Engineer: The target is an HTH arsR-type domain-containing protein from Actinomycetota, and the binder is a 64-residue minibinder.
Target sequence: MDEKSEGVAKRARKVGDPELLVALRHDLRRRILRAMAEEDPVSPRRLAEVLHEPLSNVSYHVRVLADDCGAIELVDTRPVRGSMQHFYSSLVEEPWALAALGLDGSGGQEDGEGHDAGRAAA
Starting binder, the first parent sequence: NLIALKRRKFKKIMKKFKNFFLSKGMSEKQIKFIEELLFPVYLDEGEETATKALEAMKEQLKAQ

Analyst: Every structure and every verdict on binding here is computed; no experiment stands behind any of them.

Engineer: Start with E to K at position 45, on the binder's helix 2. How does this variant compare with the parent sequence?

Analyst: In the parent, E45 forms salt bridges with the target's R30 and R34, though the target's D27 is also close. The variant probably underperforms the parent by a wide margin, so E45 stays. The model finds no reliable placement for it. The likely reason is charge: K45 would put a positive side chain before two positive arginines.

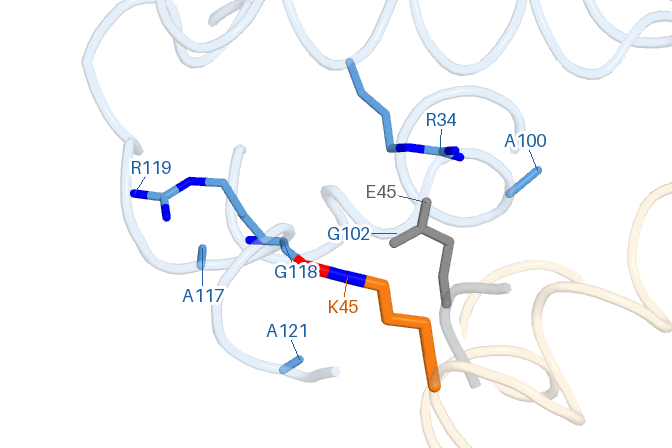
Close-up of E to K at position 45, with the old side chain in gray, the new one in orange and target residues including R34 and A100 in blue. In every panel, a dashed line is a polar contact in that particular model; only those that persist from model to model count as bonds in the text.

Engineer: Suppose K to I at position 52, M to A at position 57 and Q to S at position 60 were introduced together on helix 3. What would happen to binding?

Analyst: K52 only grazes the target, near A99, S106 and G107. M57 lies against V15 and W96, and Q60 against V15. Binding would probably weaken greatly, and the parent is kept. No dependable pose emerges. Both A57 and S60 are smaller than what they replace, so lost contact with V15 and W96 may be to blame, but the mutations can't be separated.

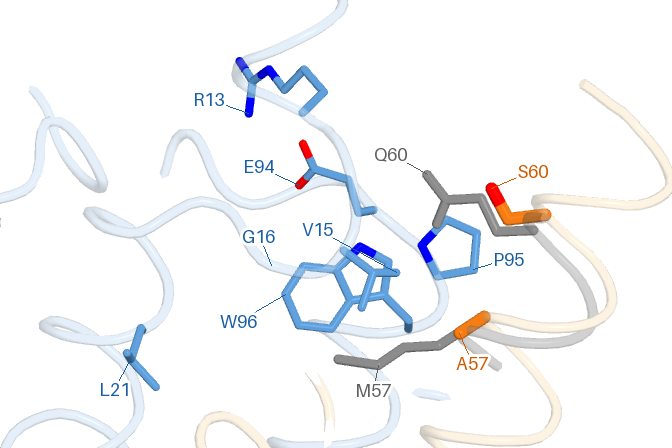
Close-up of M to A at position 57 and Q to S at position 60, with target residues including V15, P95 and W96.

Engineer: Can L to Q at position 38, L to M at position 43 and L to M at position 61 be regarded as beneficial together?

Analyst: On helix 2, L38 rests on the target's L21, while L43 has no lasting contact. On helix 3, L61 rests on V15. The prediction is no: the combination is strongly detrimental, and the parent stands. The modelled complex is not trustworthy. Polar Q38 in place of a greasy leucine is one suspect, but nothing here isolates it.

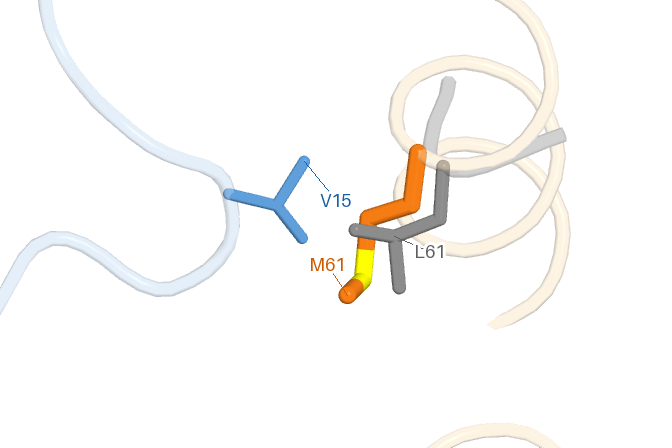
Close-up of L to M at position 61, laid onto the earlier design's pose, with the target's V15.

Engineer: What would you expect from M to K at position 26, Q to E at position 30 and Q to E at position 60?

Analyst: M26, in a loop, touches the target's V15, as does Q60 on helix 3. Q30, on helix 2, has no steady contact. Expect stronger binding, probably. All three mutations carry forward into a new parent sequence. K26 now hydrogen-bonds to the backbone of V15, and E30 forms a salt bridge with the target's K14. E60 reaches V15, P95 and W96, with a hydrogen bond to the backbone of W96. These added polar contacts may explain the gain, though their shares are unknown.

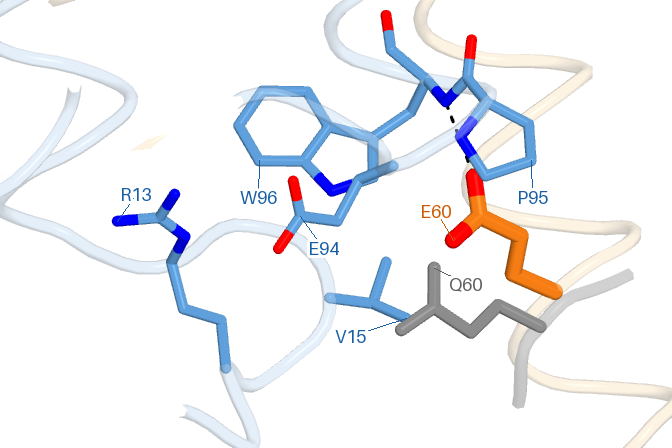
Close-up of Q to E at position 60, with target residues including V15, P95 and W96.

Engineer: Does combining E to D at position 45, E to S at position 60 and L to M at position 61 weaken or strengthen binding?

Analyst: The parent has E45 at R30 and R34, E60 at V15, P95 and W96, and L61 at V15. The prediction is that the variant weakens binding severely, so the parent remains. The pose shifts: D45 keeps only the salt bridge with R34, and neither S60 nor M61 holds a steady target contact. Losing the grip around V15 and W96 is a plausible cause, but the combination hides which mutation matters most.

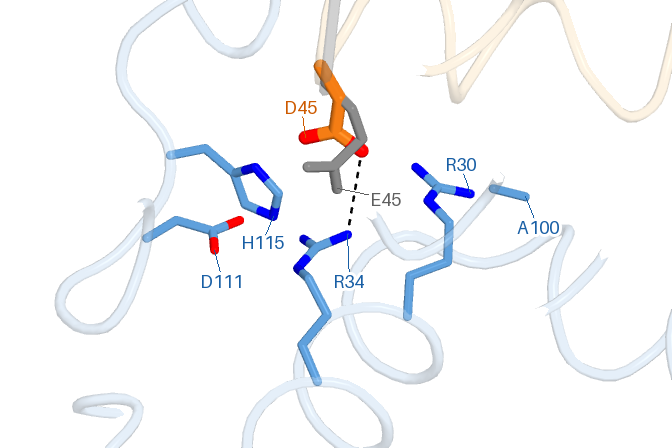
Close-up of E to D at position 45, with the old binder laid onto the new pose and target residues including R30 and R34.

Engineer: Now E to L at position 60 alone, where E60 touches V15, P95 and W96 and hydrogen-bonds to the backbone of W96. How does it affect the binder?

Analyst: It probably underperforms the parent sequence, and badly; E60 is retained. L60 still touches V15 and P95, but its contact with W96 and the hydrogen bond are gone. Since this mutation stands alone, the drop belongs to it. The likely reason is that leucine's side chain cannot hydrogen-bond.

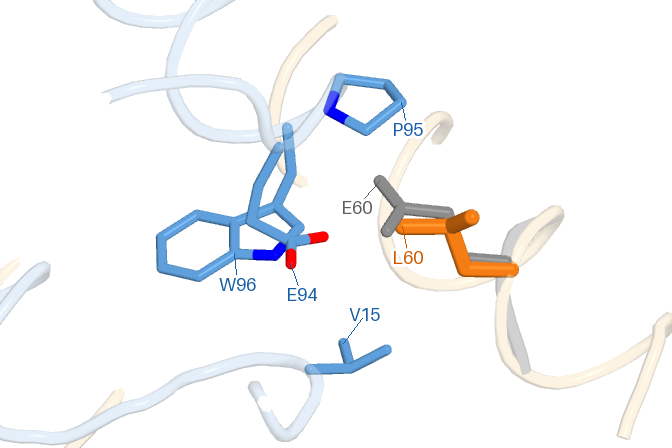
Close-up of E to L at position 60, with the old binder laid onto the new pose and target residues including V15, P95 and W96.

Engineer: Suppose K to R at position 52, M to Y at position 57 and E to P at position 60 were introduced. What then?

Analyst: K52 grazes the target's A99 and D104, M57 sits against V15 and W96, and E60 holds V15, P95 and W96. Binding would probably weaken a great deal, leaving the parent in place. The model offers no convincing arrangement. P60 also lacks a side chain able to hydrogen-bond, and proline tends to disrupt helices, so it is a reasonable suspect, though not an isolated one.

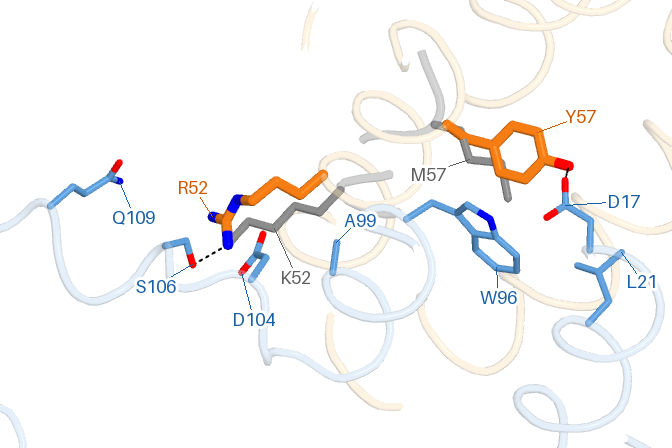
Close-up of M to Y at position 57 and K to R at position 52, with target residues including W96, A99 and D104.

Engineer: Can L to Y at position 38, V to S at position 41 and E to R at position 45 be regarded as beneficial for engaging the target?

Analyst: These helix 2 residues meet the target at L21 for L38, R30 for V41, and R30 and R34 for E45. No, the set is predicted to be highly detrimental, and none of it is kept. Again there is no reliable pose. R45 would repeat the charge problem of K45, facing arginine with a positive group, but the other two mutations may contribute.

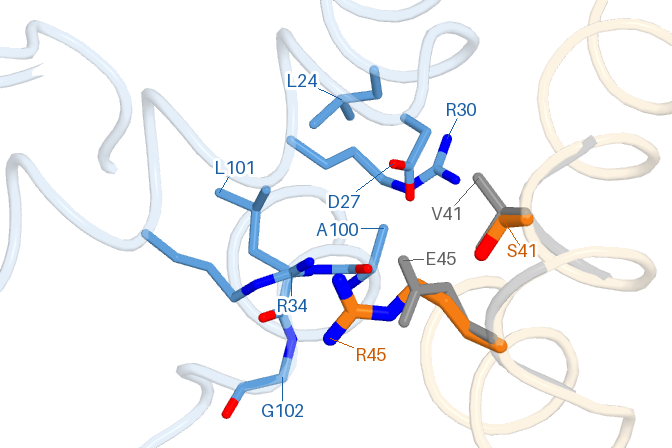
Close-up of E to R at position 45 and V to S at position 41, laid onto the earlier design's pose, with target residues including R30 and R34.

Engineer: What would you expect from E to D at position 30, where E30 forms a salt bridge with the target's K14?

Analyst: Expect roughly unchanged binding, by the prediction; the parent stays as it is. D30 makes no steady contact with the target. Its shorter side chain may fall short of K14, and the flat result suggests that this salt bridge contributes little.

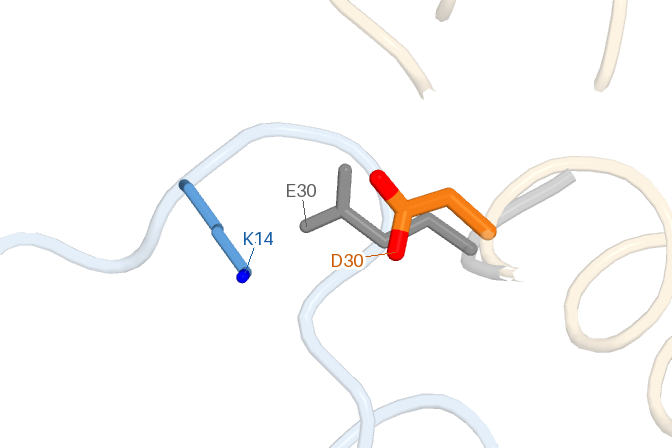
Close-up of E to D at position 30, with the target's K14.

Engineer: Does L to Q at position 37 weaken or strengthen binding? L37 is on helix 2, against the target's L21, V22 and R25.

Analyst: It strengthens binding, the model predicts, and Q37 joins the parent sequence. Q37 still touches L21 and R25 and adds a hydrogen bond to R25. Nearby, the binder's F33 picks up V22, the contact position 37 gives up. A polar side chain probably suits the charged R25 better than leucine does.

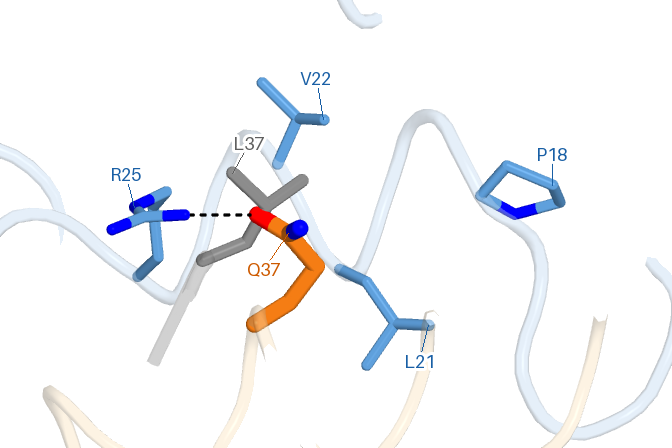
Close-up of L to Q at position 37, with target residues L21, V22 and R25 among those drawn.

Engineer: Evaluate E to D at position 36, G to R at position 46 and E to Q at position 48 against this parent.

Analyst: E36 barely reaches the target's R25, and neither G46 nor E48 has a steady contact. The variant probably underperforms, so the parent holds. The new residues touch the target no more than the old ones did. Elsewhere, K26 loses its hydrogen bond to V15 and M57 loses V15 and G16. Those losses fit the decline, but the contacts don't show how the mutations cause them.

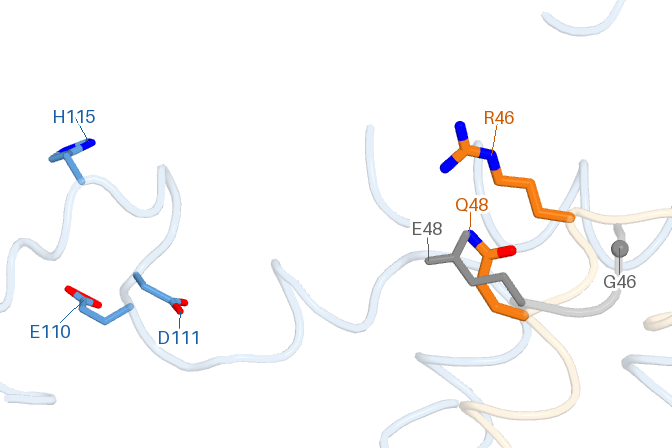
Close-up of E to Q at position 48 and G to R at position 46, with target residues E110, D111 and H115.

Engineer: Suppose E to D at position 45 were introduced by itself, with E45 bridging R30 and R34. What would happen?

Analyst: Probably little change at all, and the parent keeps E45. D45 preserves both salt bridges, and D27 remains close. Retaining the negative charge is the likely reason. It also suggests that the earlier failure containing D45 owed more to its companions at positions 60 and 61.

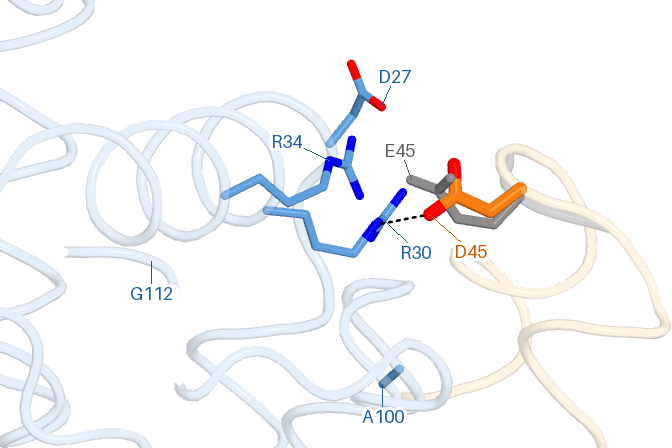
Close-up of E to D at position 45, with target residues including D27, R30 and R34.

Engineer: Can E to M at position 36 be regarded as beneficial? E36 only skims the target's R25.

Analyst: No, it is predicted to be inconsequential, and the parent is unchanged. M36 skims R25 in the same way. A position with so little contact probably has little to lose when its charge disappears.

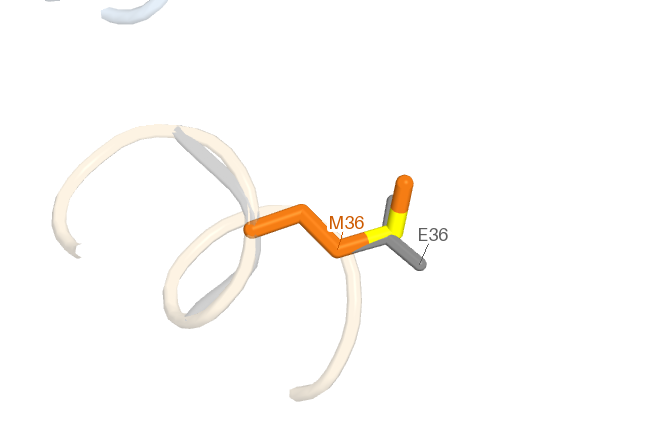
Close-up of E to M at position 36, with the old binder laid onto the new pose and no target residue near enough to be drawn.

Engineer: What would you expect from K to I at position 26, D to S at position 44 and A to Y at position 53?

Analyst: K26 hydrogen-bonds to the backbone of V15, D44 forms a salt bridge with the target's R30, and A53 rests on A100. Expect much weaker binding, likely; the parent survives intact. No credible pose is found. I26 and S44 remove charged side chains that make polar contacts, while Y53 adds bulk beside A100. Any of these could hurt, and the variant cannot say which does.

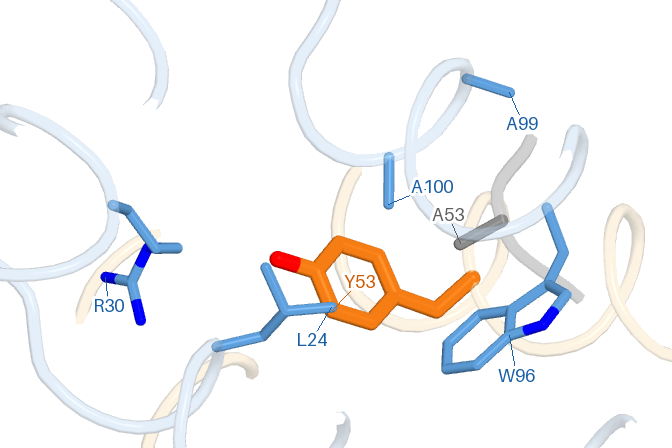
Close-up of A to Y at position 53, with target residues including R30, A99 and A100.

Engineer: Does A to W at position 56 weaken or strengthen binding? A56 touches the target's W96 from helix 3.

Analyst: Neither; it is predicted to hold steady, and A56 stays. W56 touches both P95 and W96, and K52 gains a salt bridge with D104. Extra aromatic surface evidently fits here, yet the added contacts bring no predicted benefit, and they don't explain why.

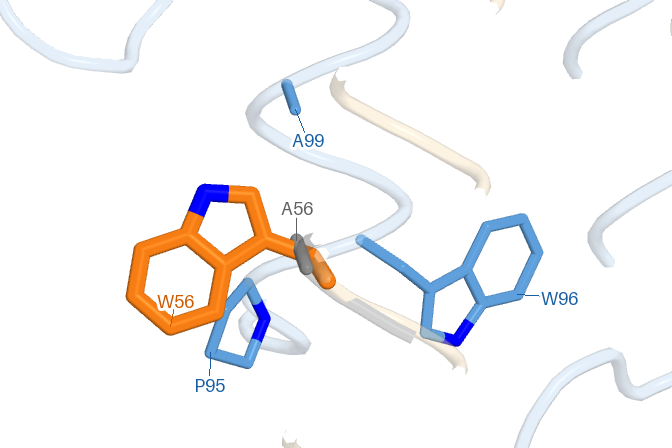
Close-up of A to W at position 56, with target residues P95, W96 and A99.

Engineer: Consider K to L at position 16, T to I at position 49 and A to K at position 63. How do they compare with the parent?

Analyst: T49 rests on the target's A100, while K16 and A63 make no steady contact. The variant probably matches the parent, which is left alone. I49 still rests on A100, and the other positions remain free of the target. Preserved contact is the simplest explanation.

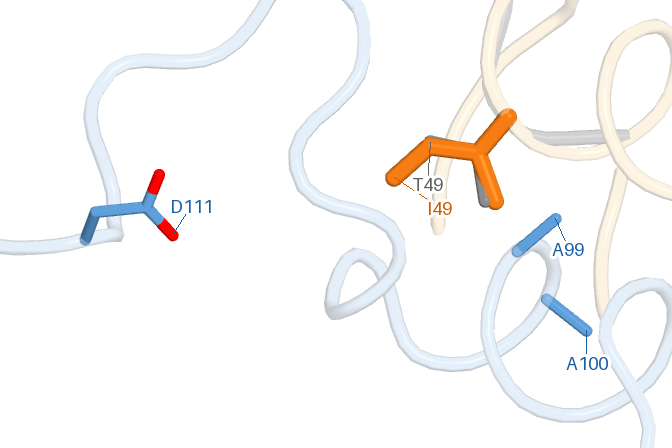
Close-up of T to I at position 49, with target residues A99, A100 and D111.

Engineer: Suppose Q to D at position 37, G to I at position 46 and E to I at position 60 were introduced. What would happen to binding?

Analyst: Q37 touches L21 and hydrogen-bonds to R25, G46 has no steady contact, and E60 holds V15, P95 and W96. Binding would probably weaken sharply, so all three are dropped. The predicted complex is unreliable. I60, like L60, cannot form a side-chain hydrogen bond, which makes it the leading suspect, while the effect of D37 stays unresolved.

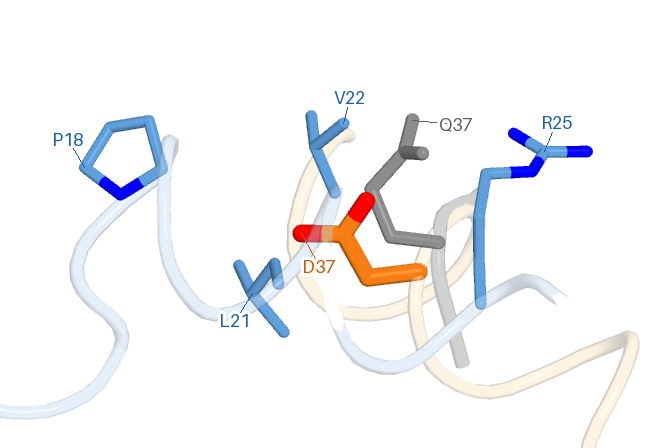
Close-up of Q to D at position 37, laid onto the earlier design's pose, with target residues including L21, V22 and R25.

Engineer: Can M to L at position 57 be regarded as beneficial? M57 touches the target's V15, G16 and W96.

Analyst: No, it is inconsequential by the prediction, and M57 is kept. L57 holds V15 and W96 but not G16. Another hydrophobic side chain of similar size probably serves much the same purpose.

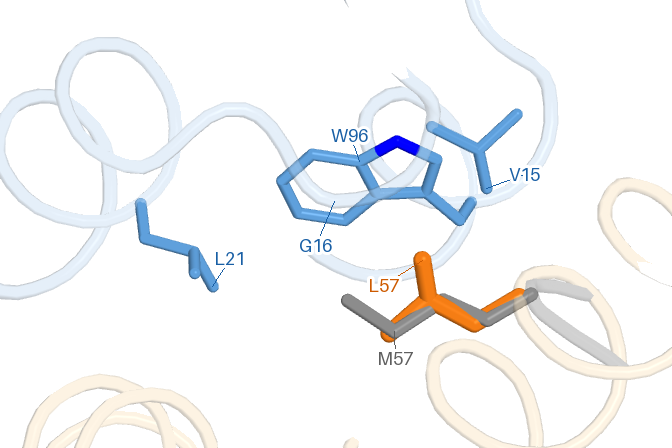
Close-up of M to L at position 57, with target residues V15, G16 and W96 among those drawn.

Engineer: Which sequence stands as the overall best?

Analyst: The parent carrying K26, E30, Q37 and E60. It is predicted to be far better than the starting binder, with a confident modelled interface.
Best sequence: NLIALKRRKFKKIMKKFKNFFLSKGKSEKEIKFIEEQLFPVYLDEGEETATKALEAMKEELKAQ

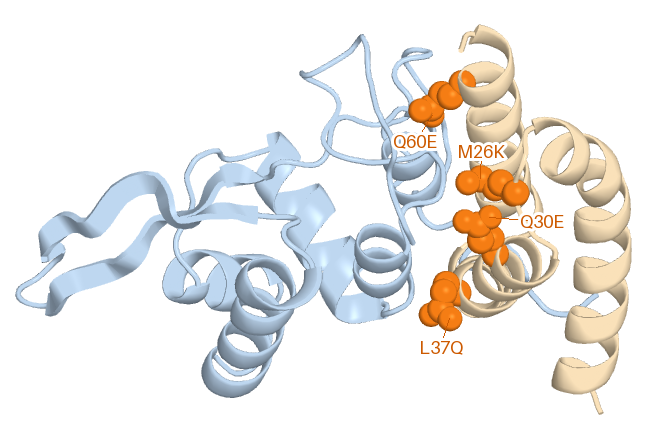
The whole final complex, with the target in pale blue, the binder in pale orange and the side chains that differ from the start as orange spheres.

Engineer: What does this target want from a binder?

Analyst: The predictions favor a negative side chain at position 45, facing the target's R30 and R34. D and E serve equally, K alone is very damaging, and R appears only in a failed combination. D44 also pairs with R30, but its importance is untested in isolation.

At position 60, they favor E, which meets V15, P95 and W96. L alone is strongly unfavorable, and S, P and I appear only in combinations that fail. At position 37, Q beats L beside R25. K26 contacts the backbone of V15, but it arrived with other mutations, so its own value is uncertain.

Hydrophobic contact matters too. M or L suits position 57 against V15 and W96, and F33, I34 and L38 cover L21. Position 56 accepts A or W, and position 30 accepts E or D. What to avoid is positive charge facing R30 and R34, and the loss of E60's polar contact at W96. Changes at 38 and 61 also call for caution, though no variant tests either alone.